# A minibinder against a DUF6036 domain-containing protein

The target was a DUF6036 domain-containing protein from Chloroflexota.

Target sequence: MNPQIQTALIMHDFFVEDLKLEYAIIGGIALQFWGEPRFTQDVDITIRDRLDIADLVKVTTEAFGSRVSDPYQFAKATRMILLNVENVDVDVAIALRSYEEFLFKRSQPFEVEPGKEIFICSAEDLIIHKALAGRPQDLADIQSIIYRQGDNLEVRYIRSWLTDFSNALADDSILDRFEQAWAKK

Starting binder: MIEELAELLIEKYDEPPTPEELKAVFKEAKKLYKKEDKKNSEAEEAFTLAIRIIKEVVAEARQQ

Here is the predicted structure of the unmutated complex.
């Protein structure tokens, strides 16, 4: 049993059953479902939250160990809650309102054990994040996602966002990272 | 440094940043990331936060 997937199931039950909150797994675990798997130690999650941030910090850190000494001040400053869940690092991002609504709309369940599922962000949203980040590993990850998903990718959605980001930042390389990888598929 | 970046970006919710402000934020976040040990999480978190806020600001502008 992969301990990161086991921890993701713990977090699923916590967010969905206990808190009644929507979430999506992102980052390295999402890559395992869409691209070429590589080792990841952490579970990265974004949550759609309507609770007061103080209440959210309280319930999460009471249920699990905090990795920072003042989690409320950290969450206020960063919109992040950093947890230790059975010796697995869990990074919880508290969603902002506009872009991340599109991310939640496109998230999908994956059955990881009989009758047990976790919600994963879309391959398209993972590509979009990595094209913005643009580090060498991110470029490799984009290529692997394109290779595995092929024509299943909603390329218009990816291009629409990356064009807008490239224009907003006056940086054509953001869109070009995707287009170069797409052309080579 | 991550708190200062977050305060600058999140406090501008009522008044969206200009393209110049967005570029400046992303440039600062990249400098933090390159400057610190990549395995130490504070610089990675600042970089990720900058990316999230860029996405949010652009998405808000799109809806306008």
């Amino acid at each position: 049993m992969n301990p990161q997937i086991q921890t993701a199931l713990i977090m699923h039950d916590f967010f969905v059953e206990d808190l009644k909150l929507e979430y999506a797994i992102i980052g390295g675990i999402a890559l395992q479902f869409w691209g070429e798997p590589r080792f990841t130690q952490d579970v990265d999650i974004t949550i759609r939250d309507r609770l007061d941030i103080a209440d959210l910090v309280k319930v999460t850190t009471e249920a699990f160990g905090s990795r920072v000494s003042d989690p409320y001040q950290f969450a206020k400053a960063t919109r992040m809650i950093l947890l230790n869940v059975e010796n697995v690092d869990v990074d919880v991002a508290i969603a902002l309102r506009s872009y991340e609504e599109f991310l939640f709309k496109r998230s999908q369940p994956f059955e990881v054990e009989p009758g047990k599922e976790i919600f994963i962000c879309s391959a398209e949203d993972l590509i979009i994040h990595k094209a913005l980040a643009g580090r060498p590993q991110d470029l490799a990850d984009i290529q692997s996602i394109i290779y595995r998903q092929g024509d299943n990718l909603e390329v218009r959605y990816i291009r629409s966002w990356l064009t807008d980001f490239s224009n907003a930042l006056a940086d054509d390389s953001i869109l070009d990272r995707f287009e170069q990888a797409w052309a080579k598929k | 440094m991550i708190e200062e970046l977050a305060e600058l970006l999140i406090e501008k919710y009522d008044e969206p940043p200009t393209p110049e402000e967005l570029k400046a934020v992303f440039k600062e976040a990249k400098k933090l990331y390159k400057k610190e040990d990549k395995k130490n999480s504070e610089a990675e978190e600042a970089f990720t936060l900058a990316i999230r806020i860029i996405k949010e600001v652009v998405a808000e502008a799109r809806q306008q």

None of these binders was made or assayed; all structures and binding outcomes are predictions.

## Contacts along the three binder helices

The first candidate carried Ala6Asp/Lys23Phe/Arg52Val. In the starting binder, Ala6 lay against target Ala77, and Lys23 against target Leu169 and Ala170. Arg52, though near the target's like-charged Arg79, formed a salt bridge with Glu100 and a hydrogen bond to the Ile94 backbone. The candidate ranked far lower, so the start remained the working design. No reliable pose emerged. Losing the arginine's polar bonds was a plausible cause, but the mutations were not tried separately.

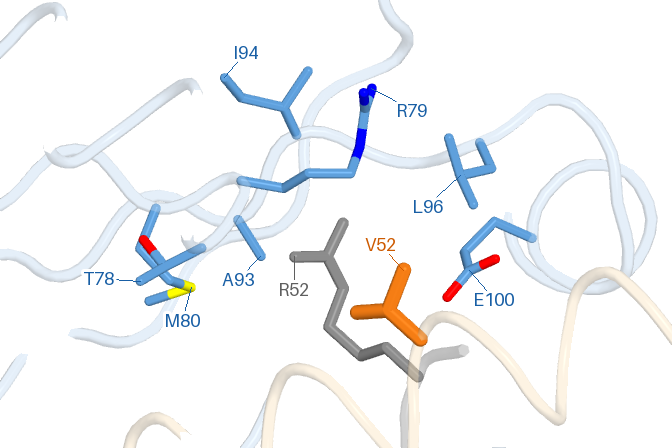
Arg52Val near target Arg79, Ile94 and Glu100, with the old side chain gray, the new one orange and target residues blue. Throughout, dashed lines are the polar contacts of just the one model drawn; some don't hold up in repeat predictions, and the text doesn't count them.

Tyr13Met/Val58Met replaced a tyrosine resting on target Arg97 and a valine touching target Asp164 and Phe165. By the model, this candidate was less likely to bind, and it was dropped. Its placement was too uncertain to show which methionine mattered.

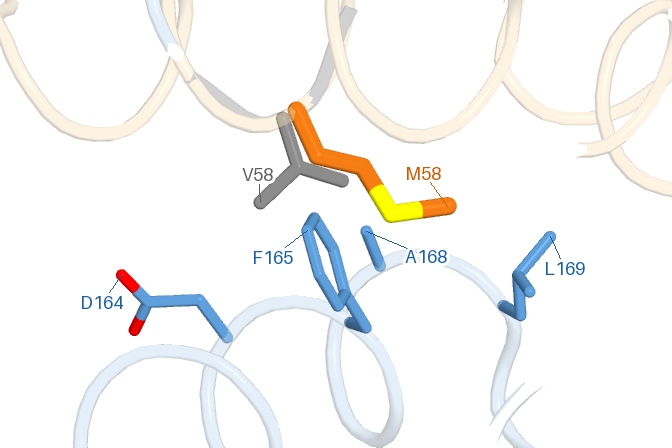
Val58Met beside target Asp164, Phe165, Ala168 and Leu169.

Ile10Tyr altered a first-helix residue that only grazed target Ala77 and Arg79. Predicted affinity was essentially unchanged, and Ile10 stayed. The tyrosine merely brushed target Lys76, suggesting that the larger ring found little to pack against.

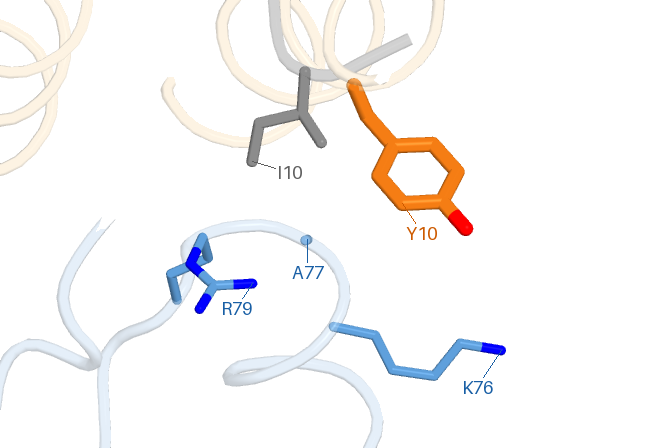
Ile10Tyr with target Lys76, Ala77 and Arg79.

Next came Glu3Gln/Tyr33Trp/Glu45Ser/Arg62Ser. Glu3 had touched target Ala77, Tyr33 had leaned on target Arg135, and Glu45 had faced the like charge of target Asp91. Arg62 had hydrogen-bonded to the target's Ser160, packed against Trp161 and formed a salt bridge with Asp164. The modelled interface deteriorated sharply, and the set was discarded. The binder could not be placed with confidence; removal of the well-connected Arg62 was one possible reason.

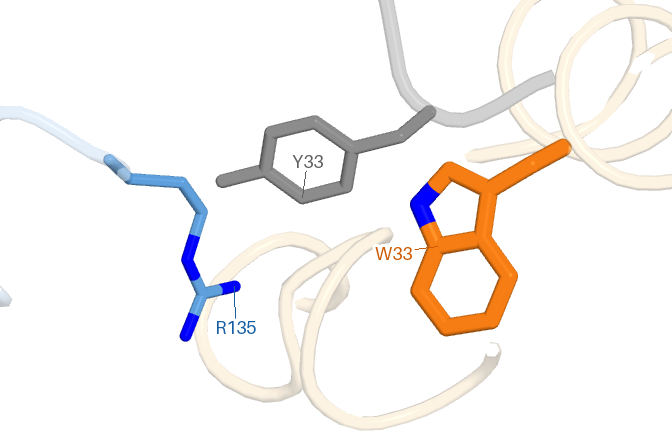
Tyr33Trp beside target Arg135, with the candidate superimposed on the earlier design's pose.

## The third helix and its flanks

Ile51Val/Lys55Met changed the middle of the third helix. Ile51 had contacted target His129, Leu132 and Ala133, while Lys55 had run along target Tyr99, Leu132 and Phe165 and hydrogen-bonded to His129. The candidate ranked about level with the working design and was not adopted. Valine gave up the His129 contact, while methionine kept the lysine's neighbours without the hydrogen bond. Elsewhere, binder Ile54 reached target Leu132, and binder Arg62 lost its bond to the target's Ser160 backbone. Gains and losses may have cancelled.

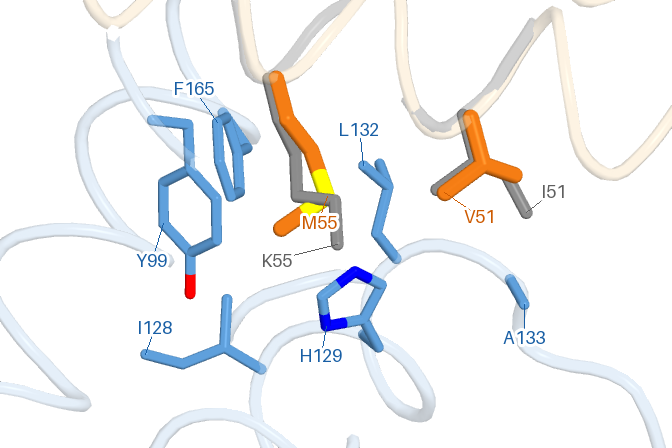
Ile51Val/Lys55Met among target Tyr99, His129, Leu132, Ala133 and Phe165.

Leu22Gln/Phe26Tyr/Ala59Phe/Arg62Tyr spanned two helices. Leu22 had skimmed target Ala168 and Leu169, Phe26 had rested on that same leucine, and Ala59 had fitted against target Ser98, Tyr99 and Trp161. Arg62 had held target Ser160, Trp161 and Asp164. Predicted affinity decreased greatly, and nothing was kept. There was no dependable pose, but a ring in place of the small alanine could have caused crowding, and tyrosine could not supply the arginine's salt bridge.

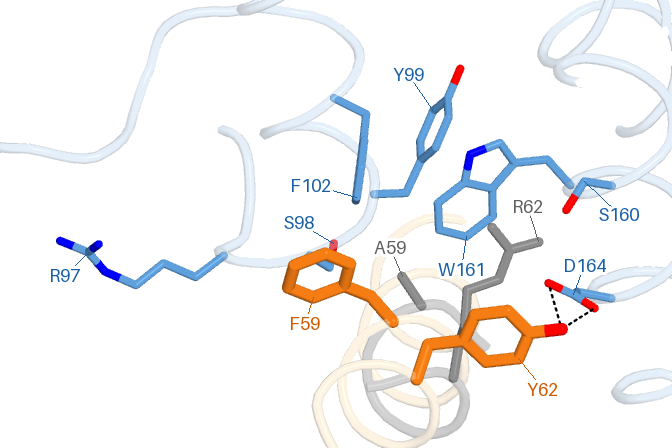
Ala59Phe/Arg62Tyr near target Ser98, Tyr99, Ser160, Trp161 and Asp164.

In Glu7Arg/Glu45Tyr, the first glutamate had no lasting target contact, and the second sat near target Asp91. This candidate ranked higher and became the working design. Tyr45 hydrogen-bonded to target Arg67 and packed against Leu82, whereas Arg7 found no steady partner. Binder Glu3 and Lys23 lost touch with target Ala77 and Ala170, respectively. Exchanging charge repulsion for aromatic packing probably helped, although a contribution from Arg7 could not be excluded.

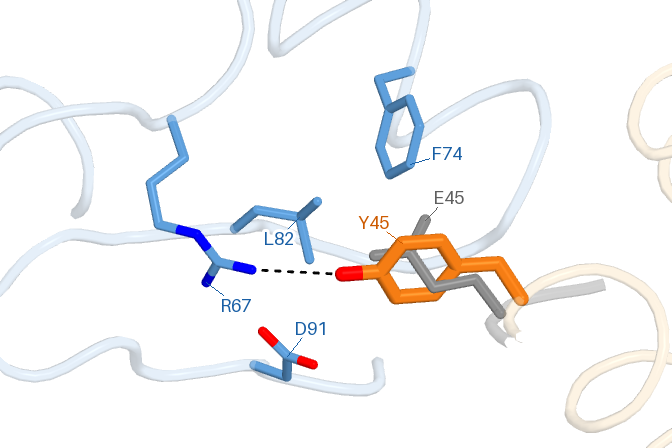
Glu45Tyr among target Arg67, Phe74, Leu82 and Asp91.

Leu9Met/Lys55Arg/Arg62Glu replaced a leucine touching target Arg79, the lysine bonded to target His129, and the arginine paired with target Asp164. The candidate was predicted to bind more weakly and was set aside. Met9 made no stable contact, and Arg55 traded His129 for a salt bridge with target Glu100. Glu62 lost the target's Ser160 and Trp161 and brought a negative charge up to Asp164, which may have outweighed any gain from the new bridge.

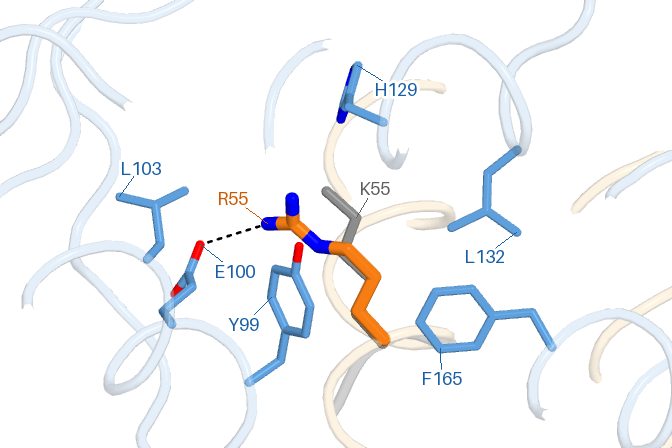
Lys55Arg with target Tyr99, Glu100, His129, Leu132 and Phe165.

Ile10Leu/Ala59Ser involved an isoleucine now just reaching target Lys76 and the alanine against target Ser98, Tyr99 and Trp161. The ranking hardly moved, and neither mutation was retained. Leu10 grazed target Leu96, and Ser59 added hydrogen bonds to Ser98 and the Tyr99 backbone, while binder Val58 lost contact with Trp161. The new bonds perhaps only repaid the cost of taking a hydroxyl out of water.

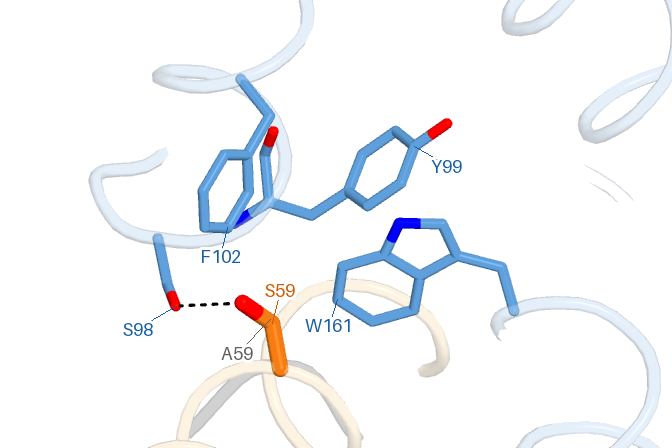
Ala59Ser against target Ser98, Tyr99, Phe102 and Trp161.

## Around the target's Leu132 and Leu169

Lys23Arg/Ala46Val/Lys55Met followed. Lys23 had touched target Leu169, Ala46 had lacked a steady partner, and Lys55 had lain among target Tyr99, His129, Leu132 and Phe165. The modelled interface improved, and all three mutations entered the working design. Arg23 hydrogen-bonded to the backbone of target Ala168 and lay across Leu169 and Ala170. Val46 brushed target Thr78, and Met55 packed against Tyr99, Leu132 and Phe165. Methionine seemed suited to those largely nonpolar neighbours, but it had brought no net gain alongside Val51, so the longer reach of Arg23 may have mattered.

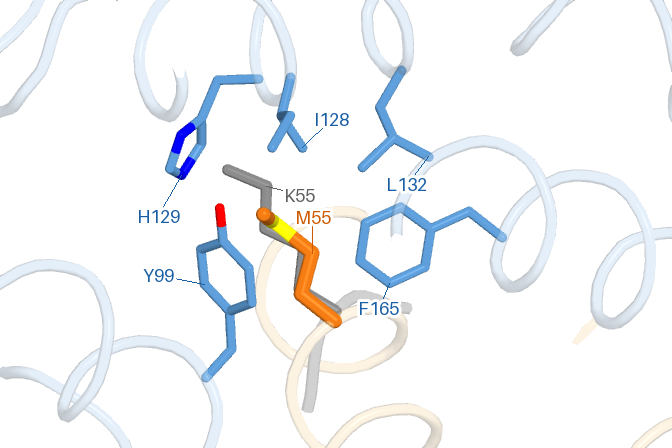
Lys55Met among target Tyr99, Ile128, His129, Leu132 and Phe165.

Ile51Leu moved a branch point in the side chain facing target Leu132 and Ala133. Predicted affinity decreased, so isoleucine stayed. Leucine touched the same residues, leaving the result unexplained by contacts; the site may have preferred a side chain branched close to the backbone.

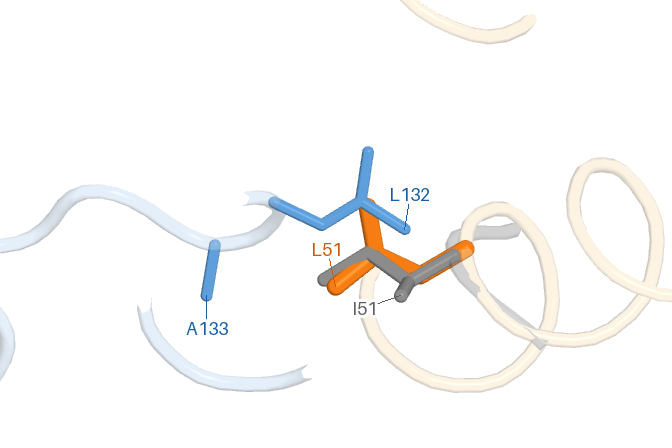
Ile51Leu facing target Leu132 and Ala133.

Another candidate combined Ala6Gly/Tyr45Lys/Ile51Glu/Gln63Glu. Ala6 had touched target Ala77, and Tyr45 by now lay against target Phe74, Thr78, Met80 and Leu82 while hydrogen-bonding to Asp91. Ile51 had covered target Leu132 and Ala133, and Gln63 had skimmed target Ser98 and Phe102. The model judged the candidate much less likely to bind, and it was rejected. Gly6 lost its contact and Glu63 remained peripheral. Lys45 kept most of the tyrosine's neighbours and formed a salt bridge with Asp91, while Glu51 pressed a charge against nonpolar side chains. Burying that charge and losing the aromatic ring were both likely costs.

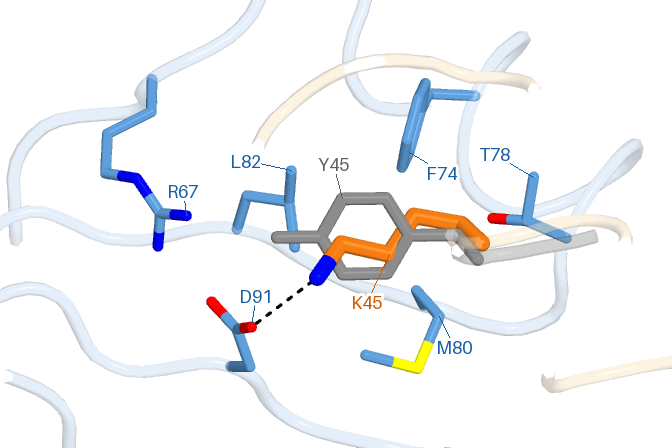
Tyr45Lys with target Phe74, Thr78, Met80, Leu82 and Asp91.

Ile54Val trimmed one carbon from a residue resting on target Leu169. The candidate was predicted to bind more tightly and became the working design. Valine kept the same partner, so the contacts offered no explanation, though a smaller side chain might have let the helix settle more comfortably.

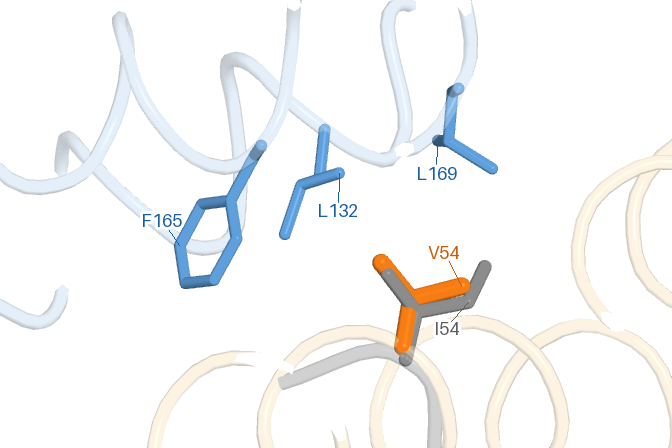
Ile54Val near target Leu132, Phe165 and Leu169.

## The target's Leu96 loop and Ala77 helix

Leu49Arg/Glu56Asp/Val58Ala/Arg62Ser ran along the third helix. Leu49 had touched target Thr78 and Arg79, and Glu56 had hydrogen-bonded to the target backbone from Arg97 to Tyr99. Val58 had met target Trp161, Asp164 and Phe165, beside the bonds from binder Arg62 to Ser160 and Asp164. The candidate ranked much lower and was not carried forward. Arg49 put a positive charge near Arg79, although Asp56 preserved the backbone bonds. Ala58 retained only Phe165, and Ser62 scarcely reached the target. Repulsion and thinner packing probably combined with the lost salt bridge, despite some new contacts elsewhere.

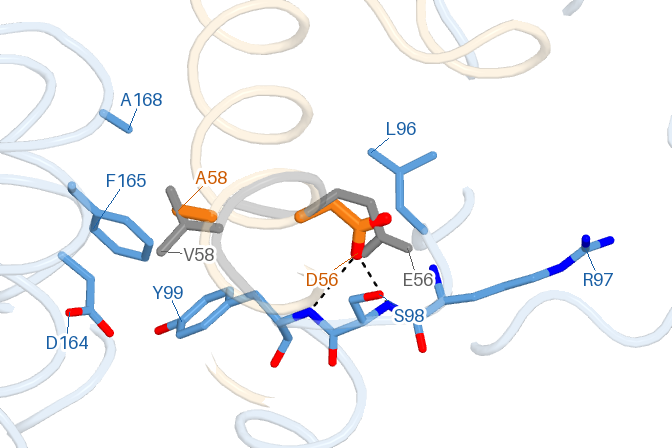
Glu56Asp/Val58Ala near target Leu96, Arg97, Ser98, Tyr99, Asp164 and Phe165.

Glu3Leu/Ala6Gly/Tyr13Leu/Ile51Val mainly altered the first helix. At this stage Glu3 and Ala6 had no persistent contacts, Tyr13 leaned on target Arg97, and Ile51 touched target His129, Leu132 and Ala133. Predicted affinity increased, and the set was kept. Leu3 packed against target Phe74 and Ala77, Leu13 met target Leu96, and Val51 retained Leu132 and Ala133. Gly6 grazed Ala77, which binder Arg7 and Ile10 now also contacted. Better nonpolar packing along the first helix was a reasonable explanation, though no single mutation could be credited.

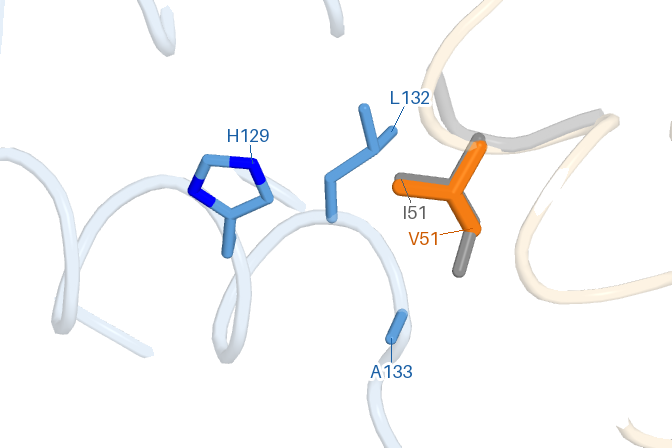
Ile51Val beside target His129, Leu132 and Ala133.

## The assembled interface

That candidate was the best overall, ranking far higher than the start, with a confidently predicted interface. It carried Glu3Leu/Ala6Gly/Glu7Arg/Tyr13Leu/Lys23Arg/Glu45Tyr/Ala46Val/Ile51Val/Ile54Val/Lys55Met.

Final binder: MILELGRLLIEKLDEPPTPEELRAVFKEAKKLYKKEDKKNSEAEYVFTLAVRIVMEVVAEARQQ

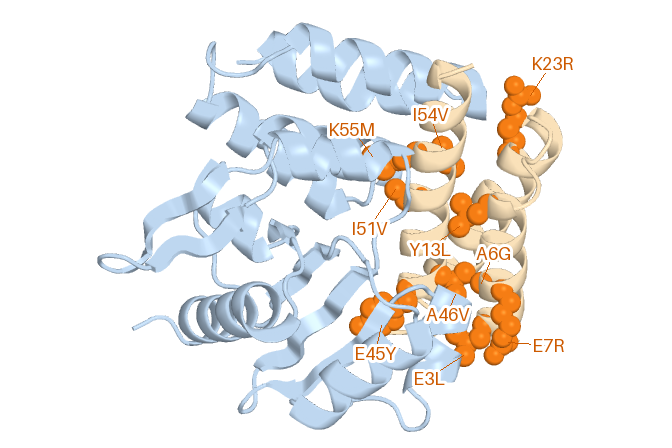
The final complex, with the target pale blue, the binder pale orange and side chains that differ from the start as orange spheres.

The predictions favored a third helix with a nonpolar centre: valine or isoleucine at binder position 51, valine at 54 and 58, and methionine at 55, facing target Tyr99, Leu132, Ala133, Phe165 and Leu169. A small residue fitted at 59, and tyrosine at 45 offered both a ring for target Phe74, Met80 and Leu82 and a hydroxyl for Arg67 and Asp91. Every improved design kept the polar anchors, with Arg52 paired to target Glu100, Glu56 to the target backbone at Arg97 to Tyr99, and Arg62 to target Asp164. On the flanks, the favored designs placed leucines at 3 and 13 against target Phe74 and Leu96, and arginine at 23 by target Ala168.

The predictions disfavored leucine at 51. Less certainly, because these mutations came in groups, they also argued against a charge at 51, lysine at 45, arginine at 49, a bulky ring at 59, and replacing Arg52, Val58 or Arg62.